A lone tyrosine stands out in this largely helical site on the KEOPS complex Pcc1-like subunit. It is the only aromatic residue among aliphatic side chains, arginines and acids, and the binder facing it is a nanobody (VHH). All binding outcomes come from predicted interfaces, and the structures too are computed rather than measured.

Target sequence: MTEIAVEYAAGNRLRSEAETARRLIDAYLGDRPDVDRVTLSPSGESVFCVSVEGDRIWCTDTREWIDSMEAVTAARRRLSELS

Starting nanobody sequence: QVQLQESGGGSVQAGGSLRLSCVASGSTFNIIMYDWYRQAPGKQRELVAGISSRGKISYGDFVKGRFTISRDNAKNTVYLQMDSLKPEDTAVYYCAAYSIPSPDSASKYWGHGTQVTVSS

Modelled complex:
Amino acid sequence: MTEIAVEYAAGNRLRSEAETARRLIDAYLGDRPDVDRVTLSPSGESVFCVSVEGDRIWCTDTREWIDSMEAVTAARRRLSELS
Amino acid sequence: QVQLQESGGGSVQAGGSLRLSCVASGSTFNIIMYDWYRQAPGKQRELVAGISSRGKISYGDFVKGRFTISRDNAKNTVYLQMDSLKPEDTAVYYCAAYSIPSPDSASKYWGHGTQVTVSS
């Protein structure tokens, strides 16, 4: 079963953006039989990434605006590749 | 395309209640989630509540059980019932919708906002 995680730089500046991405990924992909869970993963690195099975499949520059919809589509593409 | 129109805002005394509505029109079949956000002057926009097409609900921490999100799919309408209102709830409340019509197409839409004012 596949875990999708939203990894984000700890310190709460990006937590709400990360939770929005997590909710959207869960809403779009969370009912798939191959998806186990969609989680938040705070990181000590200065990152904002989506990971599938621990592999970062999409990252964005944390100094720019965060497009949660891009995170969702990237996660979906990766799941297609794993099946 | 999706259009969102909020209504139900207004002025109320502290402790009072208001019910906000957000009517969605256009290509609403592909909406996967609705959110309510609010923004007070000088503050960042913050999540109040969200509801997914699967019925999963989220609330901002400040809600503390005072607000309830719900939806009526037959009317393409999302509601925010706000009880026990406090002066700090004064803000413009915005409806947002997230649409994914195809695997490679995703869009976010915003309403125009409705003012909520809570007097002490």

Numbering runs sequentially along each chain, without an antibody scheme. In the starting model, the nanobody's I32, M33, Y98, I100 and A106 cover a nonpolar patch formed by target L24, Y28, M69 and V72. Around it, nanobody D35 pairs with target R23, R54 with target D26 and D31, K56 with target D26, and D104 with target R77. Substitutions are always in the nanobody, and each mutant is built on and compared with the baseline, the best design up to that point.

## Mutant 1

In silico, I100→V/P101→V should greatly lower affinity for the target. In the baseline, I100 of CDR3 rests against target Y28, M69 and V72, while P101 makes no stable contact. The mutant cannot be placed reliably on the target. Valine shortens the first side chain and frees the backbone at the second, and either effect could be responsible.

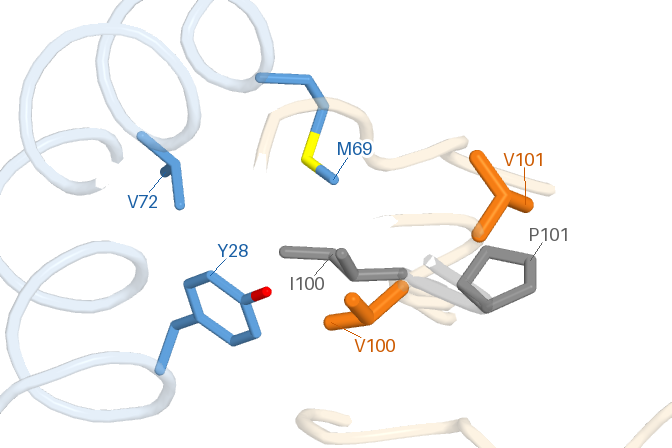
I100→V/P101→V is overlaid on the baseline pose near target Y28, M69 and V72, with old side chains gray, new ones orange and target residues blue. Throughout, dashed lines are the polar contacts of just the one model drawn; the text goes by what most predictions agree on, which may be fewer bonds.

## Mutant 2

For the I100→V/S105→N variant, the interface is predicted to bind much worse. CDR3 residue S105 has no lasting contact to lose, yet the binding mode again becomes uncertain. The shared substitution is I100→V, which suggests that the extra carbon of isoleucine matters against the nonpolar patch.

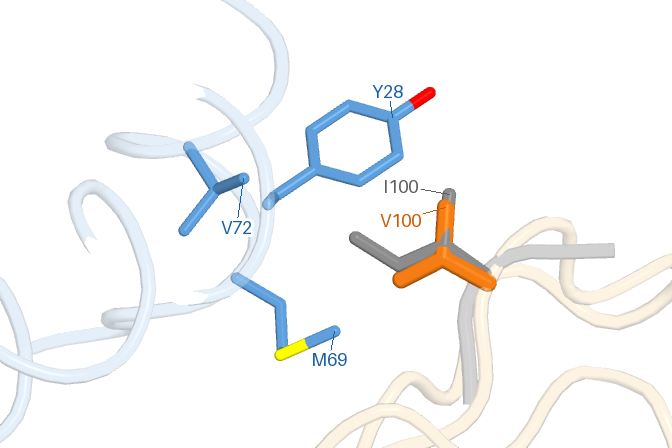
I100→V is overlaid on the baseline pose beside target Y28, M69 and V72.

## Mutant 3

In terms of predicted binding, K56→R/D104→P is a large step backward from the baseline. No dependable pose emerges. Arginine preserves the CDR2 charge that pairs with target D26, whereas proline removes the acid that pairs with target R77 and constrains the CDR3 backbone. The proline is the likelier cause, although the two are not separated.

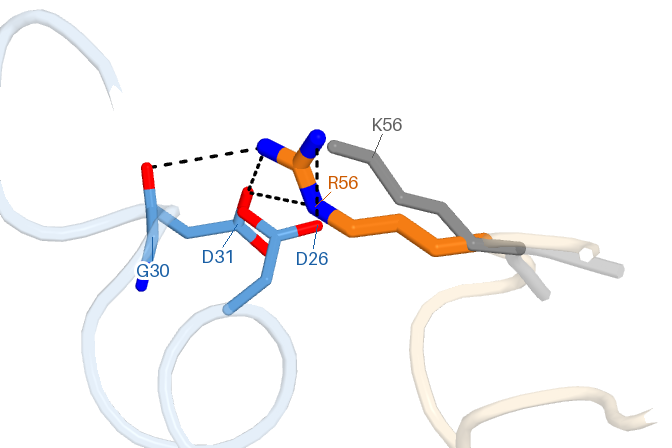
K56→R is shown with target D26, G30 and D31.

## Mutant 4

I32→L/Y98→D should, by computation, weaken binding sharply. I32 in CDR1 lies against target Y28, and Y98 in CDR3 covers target L24 and M69. The mutant has no well-defined placement. Leucine only rearranges the branching, but aspartate replaces a ring with a charge, which is probably costly to bury against these nonpolar residues.

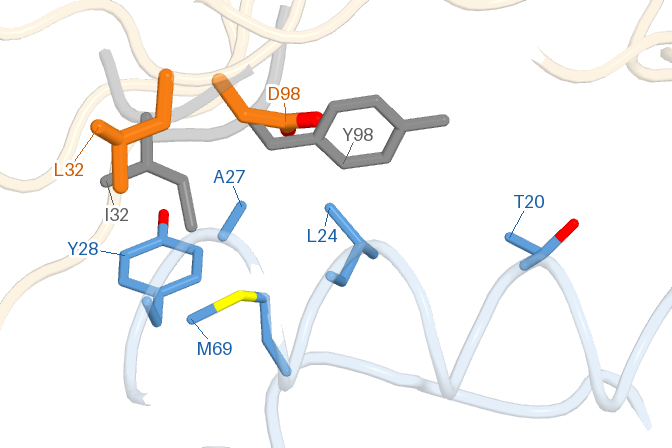
I32→L/Y98→D is shown with target T20, L24, A27, Y28 and M69.

## Mutant 5

The R54→S/Y98→A variant is expected to bind far less well. In CDR2, R54 forms salt bridges with target D26 and D31 and a hydrogen bond to the D26 backbone. Serine lacks its charge and reach, and alanine lacks the ring that covers target L24 and M69. The pose becomes unreliable, and either loss might be enough.

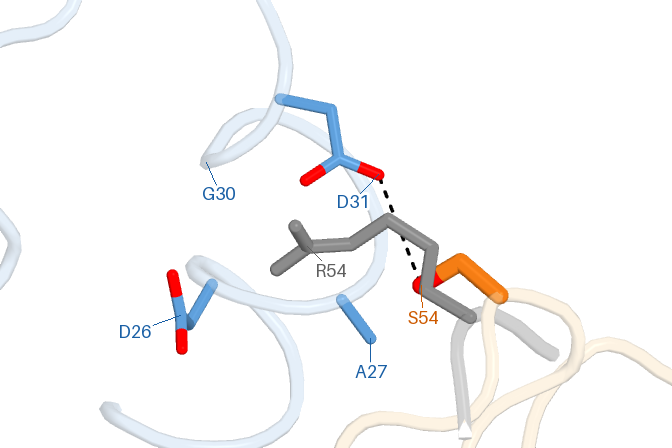
R54→S is shown with target D26, A27, G30 and D31.

## Mutant 6

For modelled binding, M33→I/S107→Q is a major setback. M33 in CDR1 lies across target R23 and L24, while S107 in CDR3 only grazes target M69. The model settles on no clear arrangement. A β-branched isoleucine may fit less well than flexible methionine, but the larger glutamine could also interfere.

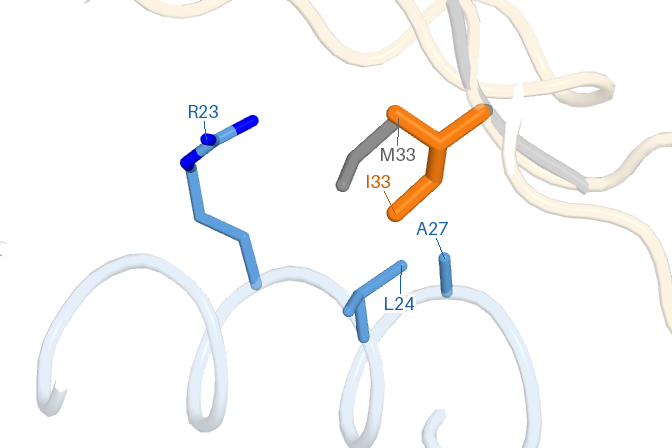
M33→I is overlaid on the baseline pose beside target R23, L24 and A27.

## Mutant 7

In silico, Y98→F/A106→I should greatly raise affinity for the target. F98 keeps the contacts with target L24 and M69 while shedding a hydroxyl. In CDR3, A106 reaches only target M69, whereas I106 also reaches L24. Both substitutions plausibly suit the patch by making its cover more hydrophobic.

Elsewhere, the backbone of nanobody P103 gains hydrogen bonds to target Y28 and R76, and D104 adds a salt bridge to R76. The nanobody gives up the R54 hydrogen bond and K56 salt bridge to target D26, along with the I100 contact with target M69. Both substitutions are carried forward as the new baseline.

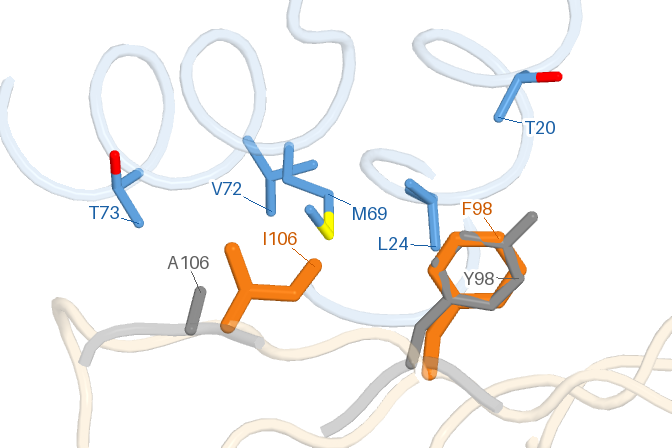
Y98→F/A106→I is shown with target T20, L24, M69, V72 and T73.

## Mutant 8

With D35→Y/I106→Y, the interface is predicted to bind much worse. The first substitution removes the CDR1 acid that pairs with target R23, and the second puts a large ring where isoleucine meets target L24 and M69. No trustworthy pose remains, so lost charge pairing and crowding are both possible explanations.

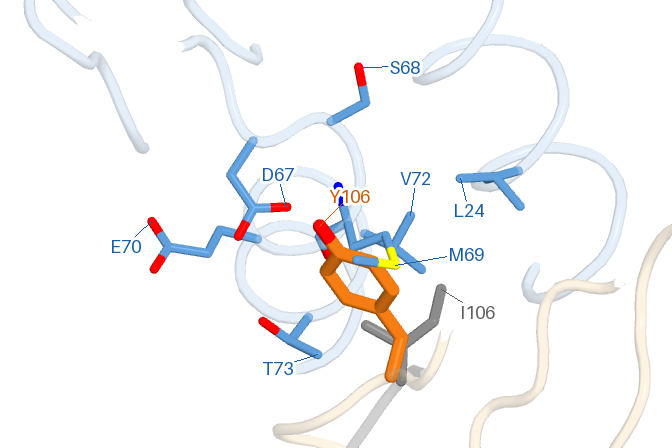
I106→Y is overlaid on the baseline pose among target L24, M69, V72, T73 and their neighbors.

## Mutant 9

In computed binding, S105→N/K108→A falls far behind the baseline. K108 in CDR3 leans on target M69, presumably through its aliphatic stem, and alanine loses this contact. Position 105 stays uninvolved. Nanobody I106 leaves target L24, and R54 loses packing against target D26 and G30. Polar bonds from R54 and K56 to D26 return, as does a framework L47 contact with target R23, but they apparently do not compensate.

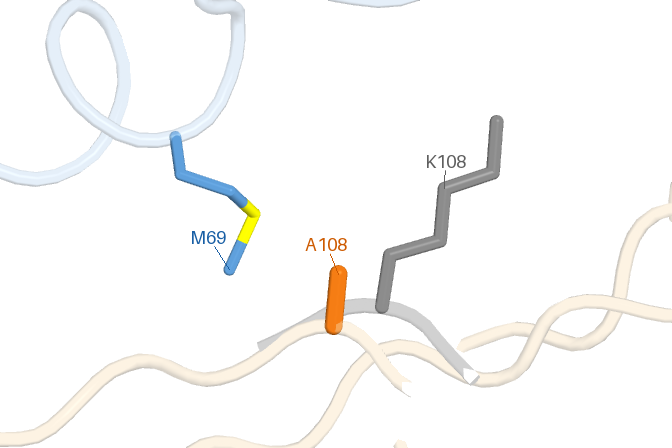
K108→A is shown with target M69.

## Mutant 10

K56→R/S105→K should markedly reduce predicted affinity. Baseline K56 hardly reaches target D26, whereas R56 packs against it and forms a salt bridge. K105 finds no stable partner, and nanobody I106 loses target L24. The contacts do not readily explain so large a drop, but an added salt bridge at D26 evidently does not ensure a gain.

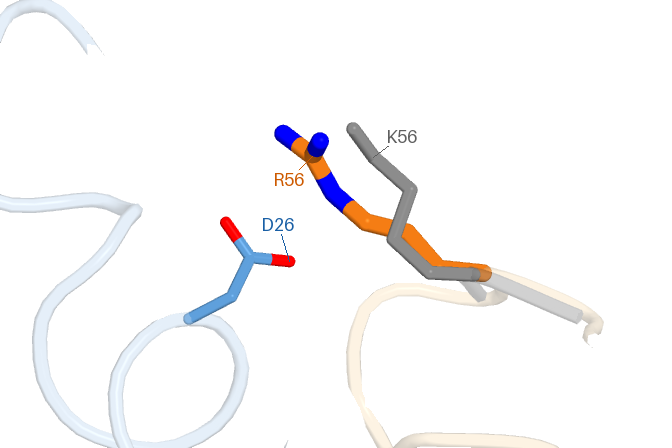
K56→R is shown with target D26.

## Mutant 11

The S52→T/F98→Y variant is modelled as binding worse. In CDR2, threonine turns a marginal contact with target A27 into real packing, while Y98 keeps target L24 but loses M69. Nanobody K56 regains its salt bridge to target D26, and R54 loses packing on D26 and G30. The restored hydroxyl may suit the nonpolar patch poorly, though the threonine could contribute.

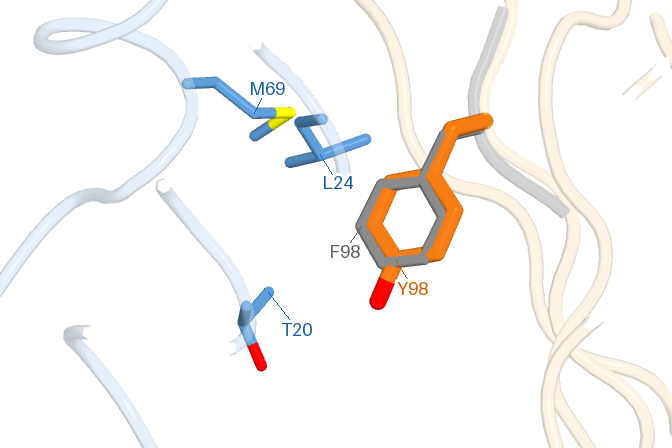
F98→Y is shown with target T20, L24 and M69.

## Mutant 12

In terms of predicted binding, S58→E/I106→V is a large step backward. S58 in CDR2 only skims target E19 and R23; glutamate packs against R23 but brings its negative charge close to E19. V106 touches target M69 and V72 but not L24, and nanobody P103 loses its backbone hydrogen bond to target Y28. Repulsion and a smaller hydrophobic side chain may both count against it.

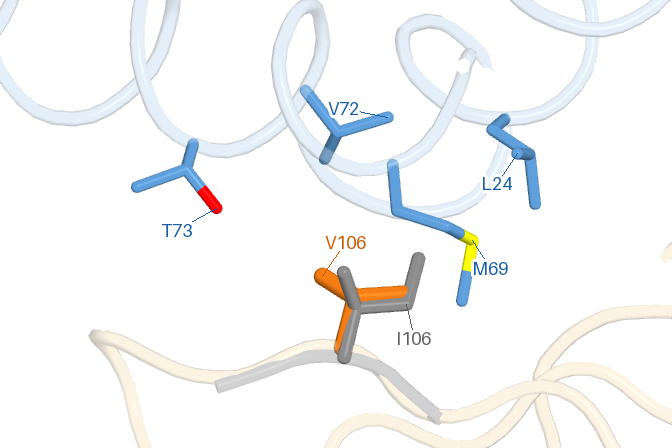
I106→V is shown with target L24, M69, V72 and T73.

## Mutant 13

In silico, P101→V/S105→N should raise affinity for the target. V101, like the proline, makes no stable contact, and N105 only brushes target T73. Nanobody I106, however, trades target L24 for Y28, so the benefit may come indirectly from a resettling of CDR3. Both substitutions enter the baseline. Their tolerance here points toward I100→V in mutants 1 and 2 and K108→A in mutant 9 as the harmful substitutions, although the backgrounds differ.

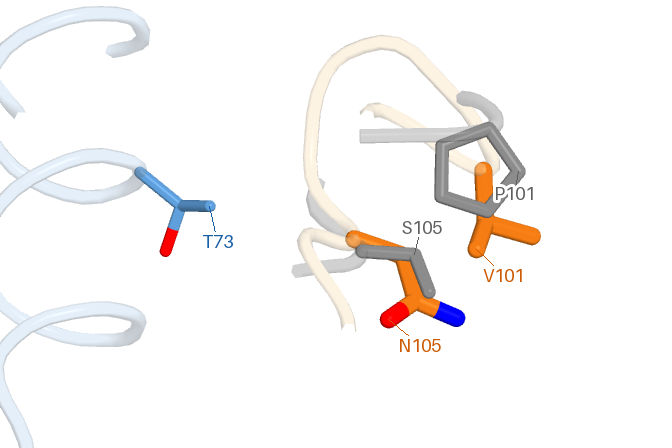
P101→V/S105→N is shown with target T73.

## Mutant 14

For the F98→Y/I106→A variant, the interface is expected to bind worse. Y98 still meets target L24 and M69. Baseline I106 now spans target Y28, M69, V72 and T73, whereas alanine only grazes M69 and T73. Nanobody I100 picks up M69 and V72, but P103 loses both backbone hydrogen bonds and D104 loses its salt bridge to target R76. These are the bonds gained in mutant 7, which suggests that the F98/I106 pair helps position the loop.

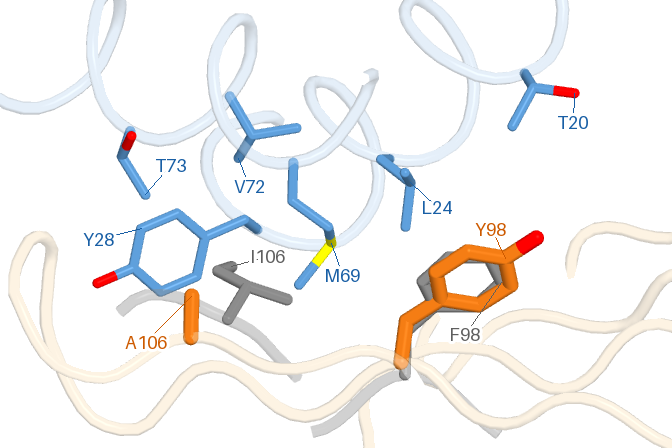
F98→Y/I106→A is shown with target T20, L24, Y28, M69, V72 and T73.

## Mutant 15

For computed binding, D35→R/S107→D is a severe loss relative to the baseline. Arginine puts a positive charge where D35 pairs with target R23, and aspartate puts a negative one at the edge of target M69. The mutant cannot be positioned with confidence. Together with mutant 8, this suggests that position 35 needs its acid, although neither mutant tests it alone.

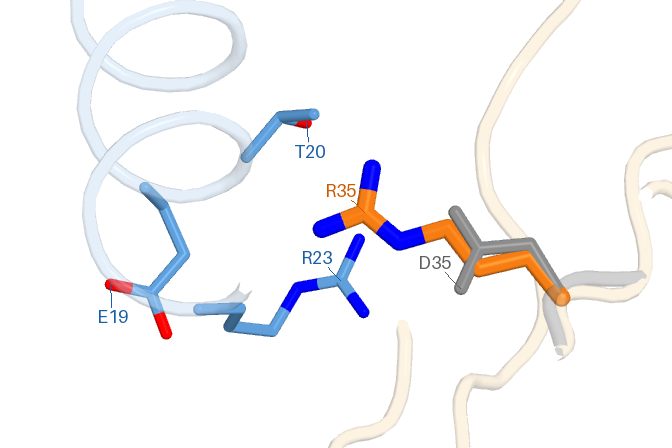
D35→R is overlaid on the baseline pose beside target E19, T20 and R23.

## Mutant 16

D104→T/S107→A should lower modelled affinity substantially. D104 forms salt bridges with target R76 and R77, whereas T104 offers only a backbone hydrogen bond with target T73. Nanobody P103 also stops packing on R76, and position 107 loses its faint contact with target M69. Leaving two arginines without a countercharge is the most plausible cause.

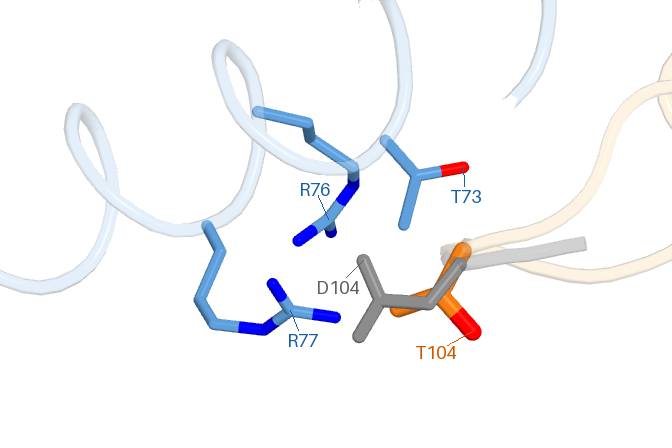
D104→T is shown with target T73, R76 and R77.

## Mutant 17

The I32→T/F98→I variant is predicted to bind far worse. Threonine introduces a hydroxyl where I32 meets target A27 and Y28, and isoleucine removes the flat ring over target L24 and M69. No convincing pose is found. Every nonaromatic residue tried at position 98 shares this result, which hints that the ring matters, though each comes with a second substitution.

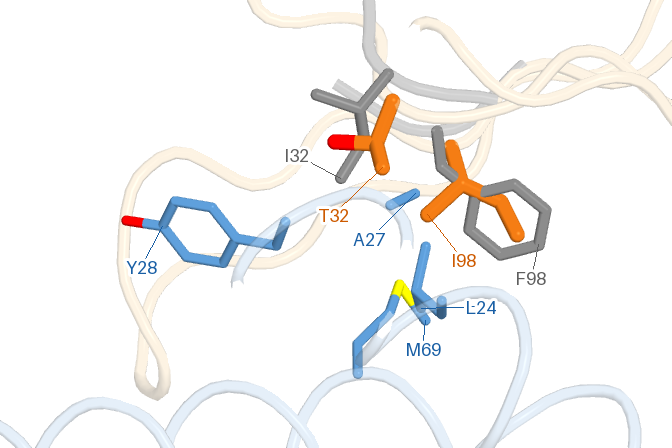
I32→T/F98→I is overlaid on the baseline pose beside target L24, A27, Y28 and M69.

## Mutant 18

In terms of predicted binding, S99→A/S107→A is neither a gain nor a loss. CDR3 position 99 has no stable target contact with either residue, and A107 grazes target M69 as serine does. Nanobody K56 regains its salt bridge to target D26 without evident benefit, and the baseline is retained. The tolerance of A107 supports D104→T as the main liability in mutant 16.

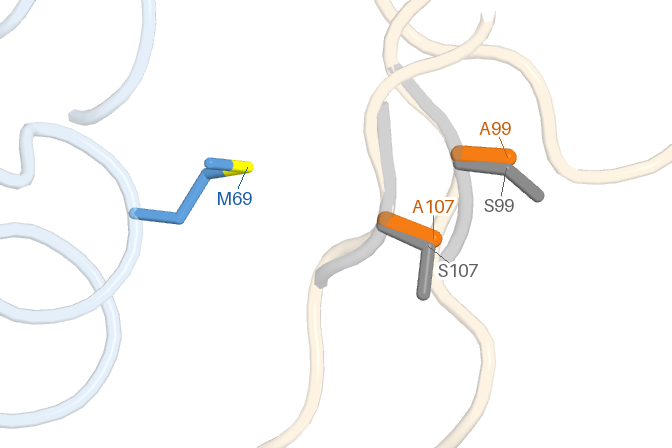
S99→A/S107→A is shown with target M69.

## Final design and target preferences

The best design overall is mutant 13, which carries Y98→F/P101→V/S105→N/A106→I. Its interface is modelled with confidence, and it is predicted to bind far better than the starting nanobody.

Final nanobody sequence: QVQLQESGGGSVQAGGSLRLSCVASGSTFNIIMYDWYRQAPGKQRELVAGISSRGKISYGDFVKGRFTISRDNAKNTVYLQMDSLKPEDTAVYYCAAFSIVSPDNISKYWGHGTQVTVSS

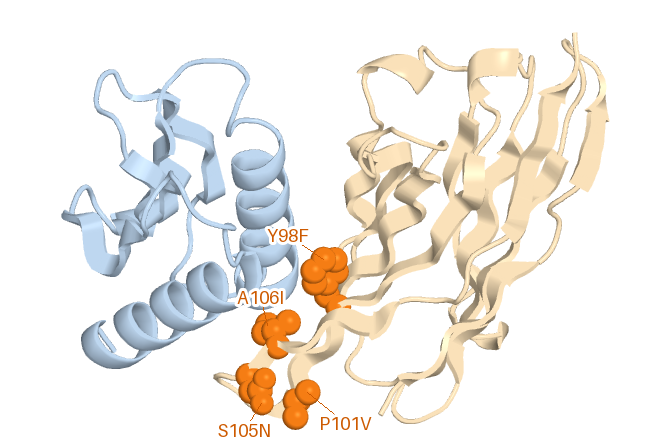
The final complex is shown with the target pale blue, the nanobody pale orange and side chains that differ from the start as orange spheres.

Because substitutions come in pairs, preferences at single positions remain inferences. The predictions favor close hydrophobic coverage of the target's central patch: phenylalanine at nanobody position 98 over L24 and M69, isoleucine at 100 against Y28, and isoleucine at 106 across Y28, M69, V72 and T73. Nanobody I32, M33 and the long side chain of K108 complete this cover. V101 and N105 are favored together, perhaps through loop shape, and the P103 backbone hydrogen-bonds to target Y28 and R76.

Around the patch, the predictions favor complementary charges, with nanobody D35 facing target R23, D104 facing target R76 and R77, and R54 facing target D26 and D31. A further salt bridge from position 56 brings no evident advantage, and positions 99 and 107 accept alanine. The models disfavor removing or reversing the three paired charges, placing an acid near target E19, losing the ring at 98, shortening the side chains at 100, 106 or 108, and enlarging 106 to tyrosine.